The target was copper resistance protein CopC from Rhodospirillales.

Target sequence: MIPRRAMFGAPLLIAGPARAHSELRSSEPANGARLTSPPEMLTLRFNEGVWLTAVTLHDEAGRSVRLPLSRDITPRPIEQLAAPALGTGAWRLEWRAISADGHPVRGTIRFTIAPMP

Starting nanobody, numbered sequentially along the chain: EVQLVESGGGLVQPGGSLRLSCAASGFTFSDQPMSWVRQAPGKGLEWIGTILTDGSTLYNPSLKSLVTISRDNSKNTLYLQMNSLRAEDTATYYCAADDPDFYVENPDYFDYWGQGTTVTVSS

Predicted structure:
Amino acid sequence: MIPRRAMFGAPLLIAGPARAHSELRSSEPANGARLTSPPEMLTLRFNEGVWLTAVTLHDEAGRSVRLPLSRDITPRPIEQLAAPALGTGAWRLEWRAISADGHPVRGTIRFTIAPMP
Amino acid sequence: EVQLVESGGGLVQPGGSLRLSCAASGFTFSDQPMSWVRQAPGKGLEWIGTILTDGSTLYNPSLKSLVTISRDNSKNTLYLQMNSLRAEDTATYYCAADDPDFYVENPDYFDYWGQGTTVTVSS
């Protein structure tokens, strides 16, 4: 657990023109999903095109792996990534993107993998 | 402690060029996407672009023809080259990065910012 560091000289917030609201609409695995086998693909579906800039998977022990991303500079509403080999347990996927109007957005997806005997 | 320190701002005539630098410390620079953002007086934040860890670069489409972002991982330094500067490019320019230990689920801003460097374009 590492606290967020304080910023020096942080810019003042000024309300600008209306901006697009980029939101994650759905994912596979779905947020809160309980899977019986590791997924082969991870899918993120947004309400509009975004530039995905980072996807990181975290296991229960806090170990993380950053997934490789497409080099395509076109904003996309649907991003599909090959899943690495995921073991059993709780997983947290953190994603980060730039919305079509240039604002950073981010979120998380949580799922578990628990094969039945 | 994460630190981002911009430099290279100043007064420049319209049509001129300027290169800004951002010295980074306190994290593994080569592992992080890095961004430039600017704020003109009385205006909101305007994202300029983001350079990914593999060197590929995303640009604000309205600024793409005017700017080039690069990085030198051996020097932990991010660069912004600006050409053909105009009065509307007068702003404070910031470098920014996200916290690799993400714990705020949906913030509106980058986690770390420098203090900024001011560019004034005036005849």
């Amino acid at each position: 657990m590492i606290p967020r560091r304080a910023m020096f000289g942080a810019p003042l917030l000024i309300a600008g023109p209306a901006r697009a609201h980029s939101e994650l609409r759905s994912s596979e695995p779905a947020n809160g999903a309980r899977l019986t086998s590791p997924p082969e693909m991870l899918t993120l579906r947004f309400n509009e095109g975004v530039w995905l800039t980072a996807v990181t998977l975290h296991d229960e022990a806090g170990r993380s792996v950053r997934l490789p991303l497409s080099r395509d500079i076109t904003p996309r509403p649907i991003e599909q990534l090959a899943a690495p080999a995921l073991g059993t347990g709780a997983w947290r996927l953190e994603w980060r993107a730039i919305s079509a109007d240039g604002h950073p957005v981010r979120g998380t997806i949580r799922f578990t993998i628990a094969p039945m005997p | 402690e994460v630190q981002l320190v911009e430099s290279g701002g100043g007064l420049v005539q319209p049509g001129g060029s300027l290169r800004l630098s951002c010295a980074a410390s306190g994290f593994t620079f080569s592992d992080q996407p890095m961004s430039w953002v600017r704020q003109a007086p009385g205006k909101g934040l305007e994202w300029i672009g983001t350079i990914l860890t593999d060197g590929s670069t995303l640009y604000n489409p309205s600024l793409k023809s005017l700017v080039t972002i690069s990085r030198d991982n051996s020097k932990n330094t991010l660069y912004l080259q600006m050409n053909s500067l105009r009065a509307e490019d007068t702003a404070t320019y910031y470098c920014a990065a996200d916290d690799p230990d993400f714990y705020v689920e949906n913030p509106d801003y980058f986690d770390y910012w420098g203090q900024g460097t001011t560019v004034t374009v005036s005849s």

All structures and changes in binding described here were predicted, and none was measured.

## Design 1: L52T

With L52T in CDR2, the binder's predicted affinity fell below that of the starting design, the first reference. The leucine had rested against target T53, whereas the variant could not be placed reliably. The shorter, more polar threonine may have covered that spot less well.

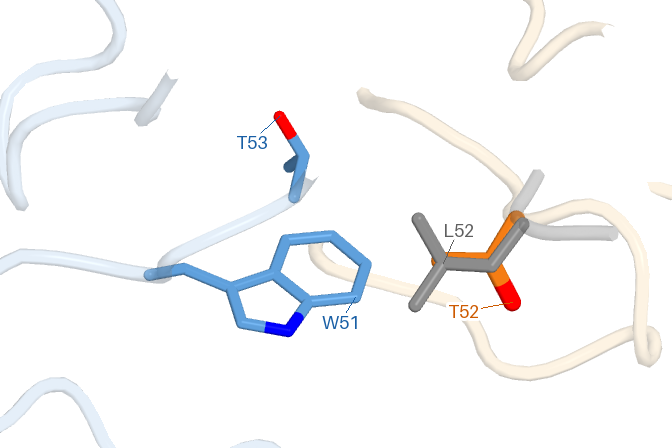
L52T beside target W51 and T53, with the old side chain gray, the new one orange and target residues blue. Each close-up shows one of several predicted models, with close polar atoms joined by dashes; the text goes by what most predictions agree on, which may be fewer bonds.

## Design 2: N106S

The N106S variant was predicted to keep about the reference's affinity. Asparagine and serine alike only grazed target R106, suggesting that this CDR3 side chain contributed little. Binder Y112 picked up a contact with target R4, but the change was not kept.

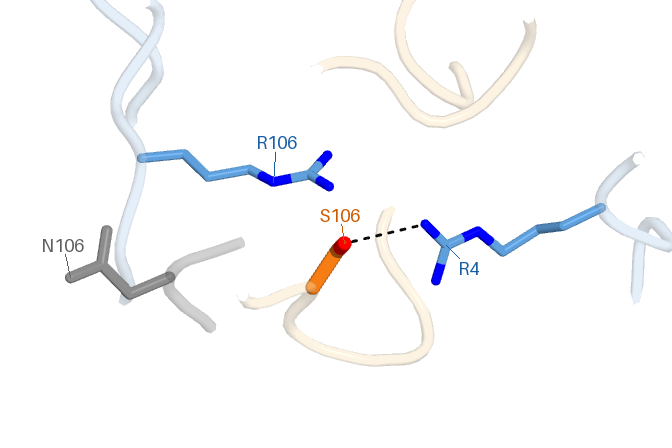
N106S near target R4 and R106, with the old binder laid onto the new pose.

## Design 3: V104A, P107G, Y112I

For V104A, P107G and Y112I together, the computed result was weaker binding. Binder P107 had packed against target R106, while V104 and Y112 had merely brushed target R106 and M7, respectively. No dependable pose emerged. Trading rigid proline for glycine may have loosened CDR3, though that change was not isolated.

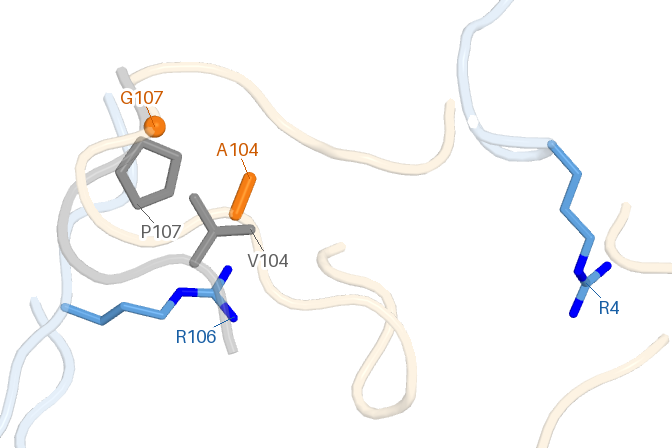
P107G and V104A with target R4 and R106.

## Design 4: L52N, E105D, Y109L

Once L52N, E105D and Y109L were made, the binder was expected to grip more loosely than the reference. Binder L52 had contacted target T53, and Y109 had lain against target L13 while its backbone hydrogen-bonded to target R106. Binder E105 had been peripheral. The variant's placement was uncertain, so disturbed packing at 52 or 109 was only a plausible cause.

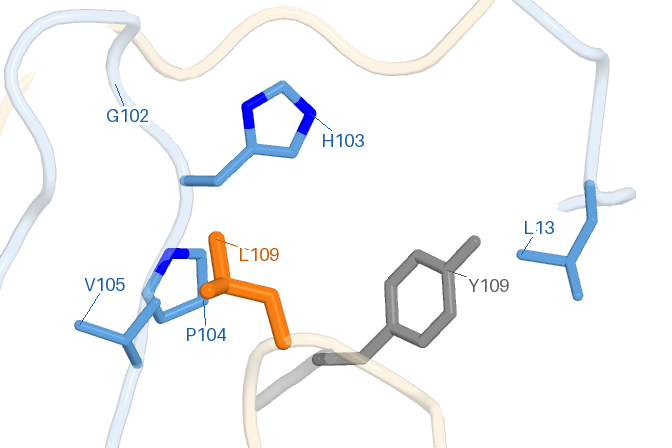
Y109L laid onto the earlier pose, near target L13, G102, H103 and P104.

## Design 5: T50I, Y109F

The short prediction for T50I with Y109F was likely worse binding. Binder T50 had scarcely reached target I98, while Y109 had contacted target L13 and R106. Each change removed a hydroxyl, but without a trustworthy pose the contacts did not explain the loss.

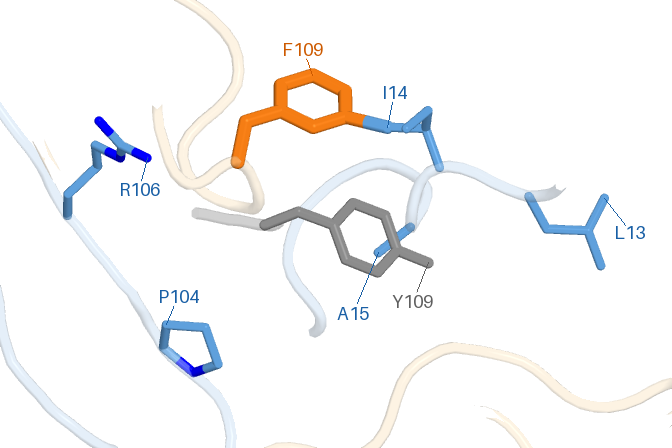
Y109F among target L13, I14, P104 and R106.

## Design 6: P100L, F102I

Modelled with the target, the variant carrying P100L and F102I seemed a stronger binder. Proline had hardly touched target R96, whereas leucine packed against target A54, R66 and R96. Binder I102 gave up the phenylalanine's packing on target E94, R96, R106 and T108, and hydrogen-bonded through its backbone to R96. Binder Y103 gained contacts with target G107 and T108, as did binder D108 with target L13.

Arginine has a nonpolar stem, which probably suited the leucine, although the credit belonged to the pair. This design became the reference.

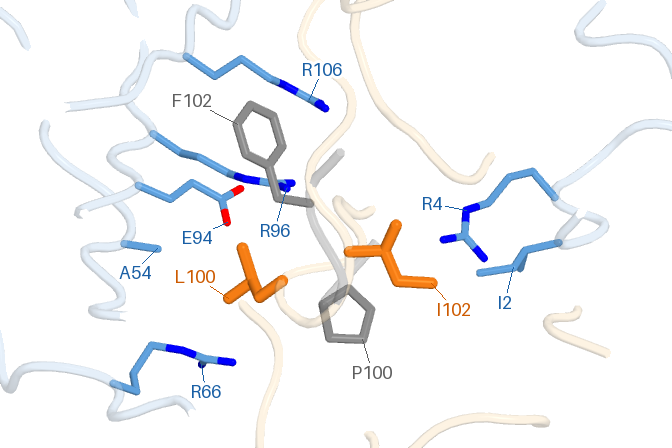
P100L and F102I with target A54, R66, E94, R96 and R106.

## Design 7: D99G, D108G

When the binder carried D99G and D108G, its predicted affinity fell. The D99 backbone had bonded to target R96, and D108 had touched target L13; the new contacts could not be assigned with confidence. Two glycines may have made CDR3 too mobile while removing negative charge from a loop facing several arginines.

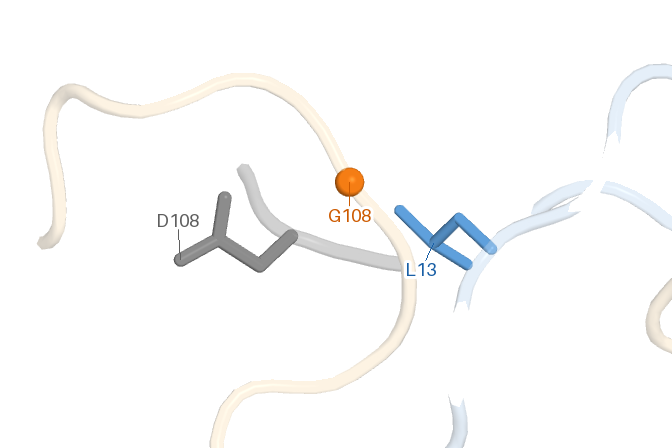
D108G next to target L13.

## Design 8: L58W, Y59S, F110L

The variant with L58W, Y59S and F110L was predicted to lose a great deal of affinity. Binder L58 had packed against target W51 and I73, with Y59 just reaching W51, and binder F110 had sat on target P104. No convincing pose was found. Tryptophan may have crowded one nonpolar patch while leucine underfilled the other.

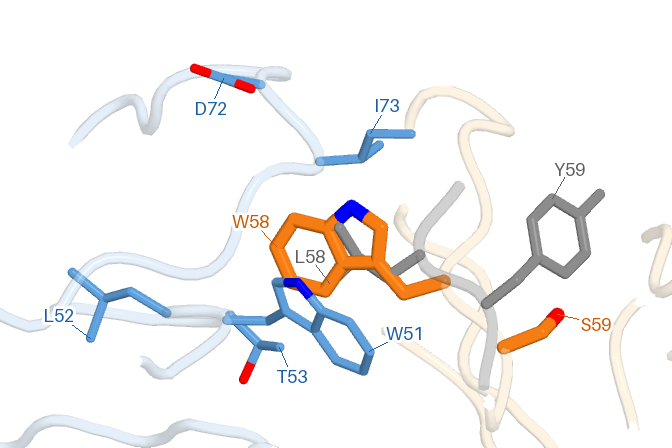
L58W and Y59S near target W51, T53 and I73.

## Design 9: D31Q, D99Y

Binding was computed to be much weaker with D31Q and D99Y. The two aspartates had made backbone hydrogen bonds to target R66 and R96, respectively, and the variant's pose was unresolved. Such bonds need no particular side chain, so lost charge or the tyrosine's bulk was a reasonable suspect.

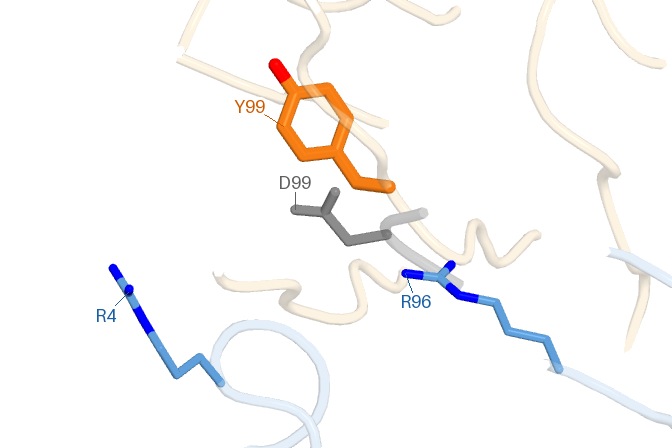
D99Y with target R4 and R96.

## Design 10: S56N

After S56N, the binder was expected to grip far more tightly than the reference. Serine had only skimmed target R71, whereas asparagine packed against it and hydrogen-bonded to its backbone. The longer amide side chain apparently had the reach to fasten CDR2 to this target loop. The change joined P100L and F102I in the new reference.

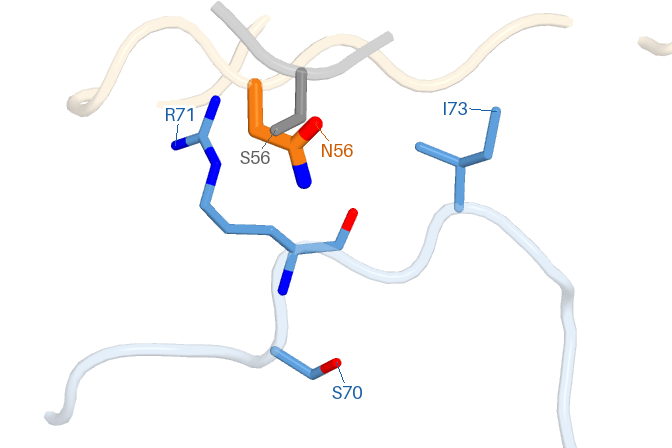
S56N beside target S70, R71 and I73.

## Design 11: D31E, Y103F, Y109L

In brief, the prediction for D31E, Y103F and Y109L was much worse binding. Binder E31 kept the backbone bond to target R66, and F103 kept the tyrosine's packing partners. In the reference, binder Y109 now lay against target H103 and P104 and bonded to the backbone of target G102. Leucine exchanged all of that for target L13, making it the likeliest cause.

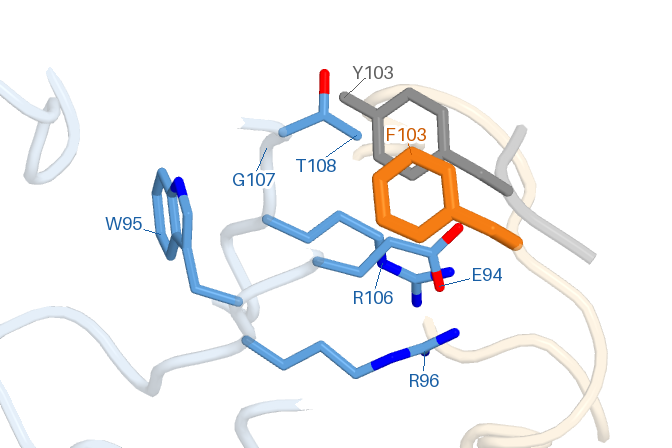
Y103F with target E94, R106, G107 and T108.

## Design 12: Y103F, N106G

In the modelled complex, Y103F with N106G seemed to make little difference to binding. Binder Y103 had packed against target E94, R106, G107 and T108, but phenylalanine retained only T108, and binder G106 made slight contact at most. Binder E105 gained a hydrogen bond to target T108, while Y109 lost its packing on target H103 and P104. Gains and losses perhaps cancelled, and the reference stood.

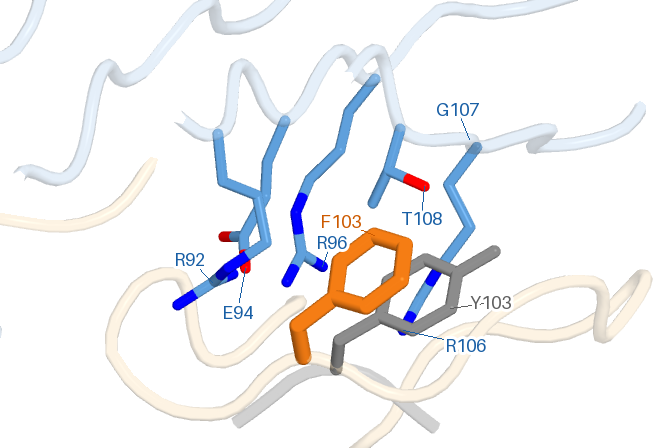
Y103F near target E94, R96, R106 and T108.

## Design 13: Y103F, V104T

With Y103F and V104T, predicted affinity held roughly steady. Binder F103 kept target E94 and T108 but lost R106 and G107. Binder T104 hydrogen-bonded to target R106, as the valine's backbone had, and touched target R4. New salt bridges, from binder D101 to target R66 and binder D111 to target R4, brought no evident net benefit. Neither change was kept.

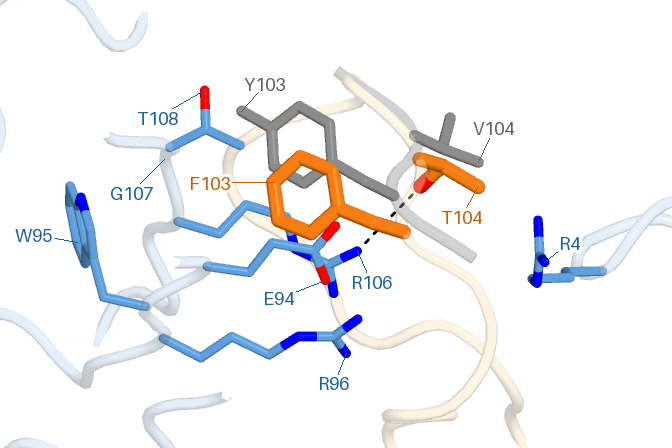
Y103F and V104T with target R4, E94, R106 and T108.

## Design 14: L52R, Y109F

The variant with L52R and Y109F lost predicted affinity. Arginine reached beyond target T53 to W51 and L69 and bonded to the backbones of target L52 and S70. However, the pose shifted: binder W47 and P61 left target W51, and binder L58 left target I73. Binder F109, lacking the hydroxyl, lost the bond to target G102 and kept only target P104. The new contacts apparently did not repay those displaced.

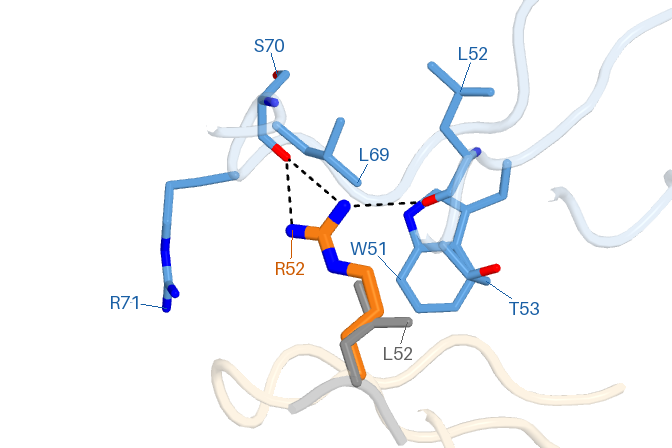
L52R among target W51, L52, T53, L69 and S70.

## Design 15: D31E, Q32N, Y103F

For D31E, Q32N and Y103F, the computed binding was tighter. In a shifted pose, binder E31 kept its backbone bond to target R66 and added a salt bridge. Binder N32 brushed that arginine, where glutamine no longer had a steady contact, and F103 retained all the tyrosine's partners except target G107.

Glutamate's extra reach was the most appealing explanation, though it was never tested alone. All three changes entered the reference.

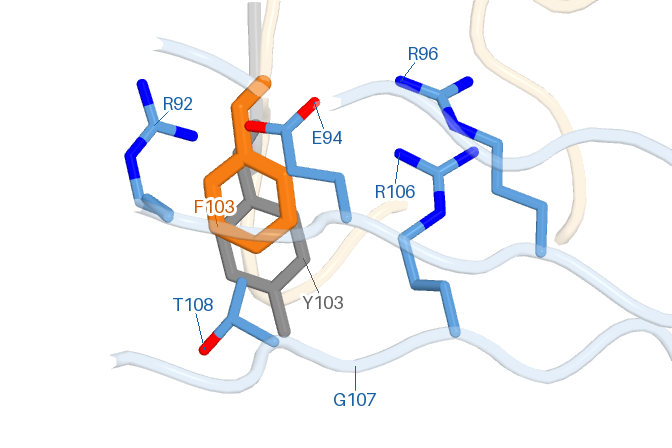
Y103F beside target E94, R106, G107 and T108.

## Design 16: L52S, L58V, P107K

Once L52S, L58V and P107K were made, the expected grip was far looser than the reference's. Serine lost the contact with target T53, while valine still touched target W51 and I73. Lysine made a backbone bond to target R106 but set a positive charge beside it. The pose moved, and binder D54 and N56 lost their hydrogen bonds to target R71. Both repulsion and a dislodged CDR2 could have contributed.

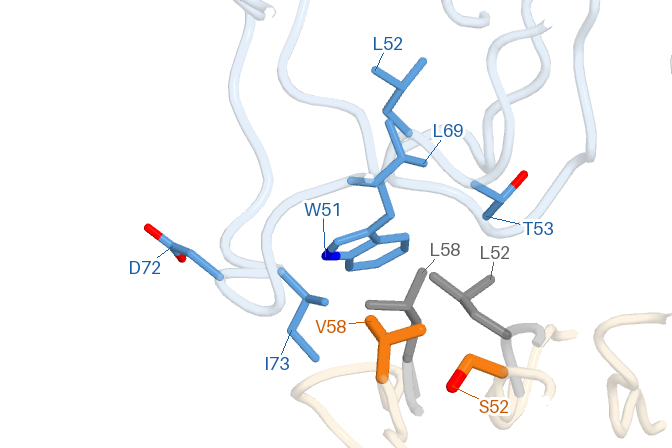
L52S and L58V near target W51, T53 and I73.

## Design 17: Y109L

The prediction for Y109L alone came down to likely worse binding. Leucine made a backbone bond to target R106 but gave up the ring's packing on target H103 and P104. The pose shifted, and binder D54 lost its backbone bond to target R71. This supported the suspicion raised in design 11, and the change was dropped.

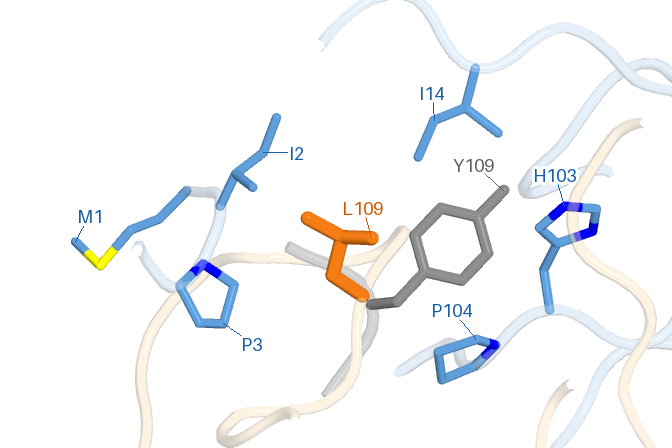
Y109L with target I14, H103 and P104.

## What the target wanted

The best was design 15, which carried D31E, Q32N, S56N, P100L, F102I and Y103F. It was predicted to bind far better than the start, with a confidently modelled interface.

Final sequence: EVQLVESGGGLVQPGGSLRLSCAASGFTFSENPMSWVRQAPGKGLEWIGTILTDGNTLYNPSLKSLVTISRDNSKNTLYLQMNSLRAEDTATYYCAADDLDIFVENPDYFDYWGQGTTVTVSS

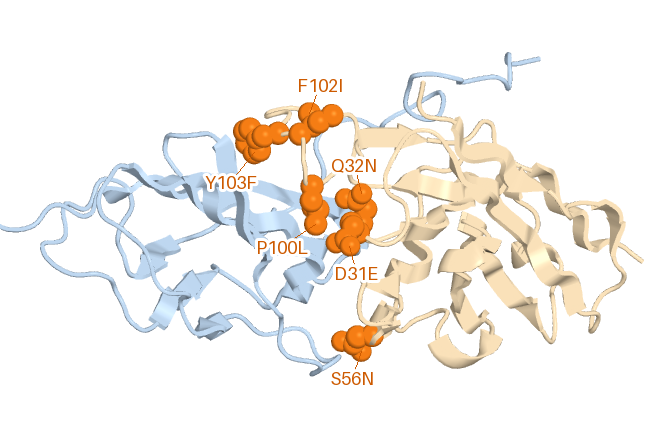
The final complex, with the target pale blue, the binder pale orange and side chains that differ from the start as orange spheres.

The predictions favored acidic side chains facing the target's arginines: binder E31 and D101 at R66, D54 at R71, and D98 and D111 at R96 and R106. The clearest single gain came from asparagine at binder 56, which reached the backbone of target R71. In CDR3 they favored L100 paired with I102, either aromatic ring tried at 103, and backbone bonds to target R96 and R106.

They also favored preserving the nonpolar contacts: binder W47, L58 and P61 around target W51, binder L52 on target T53, and binder Y109 and F110 over target P104. Every design that replaced binder L52 or Y109 fared worse, although only L52T and Y109L were tested alone. On the less certain evidence of combined changes, the things to avoid were glycines in place of CDR3 aspartates or P107, a bulky ring at binder 58 or 99, and positive charge beside target R106.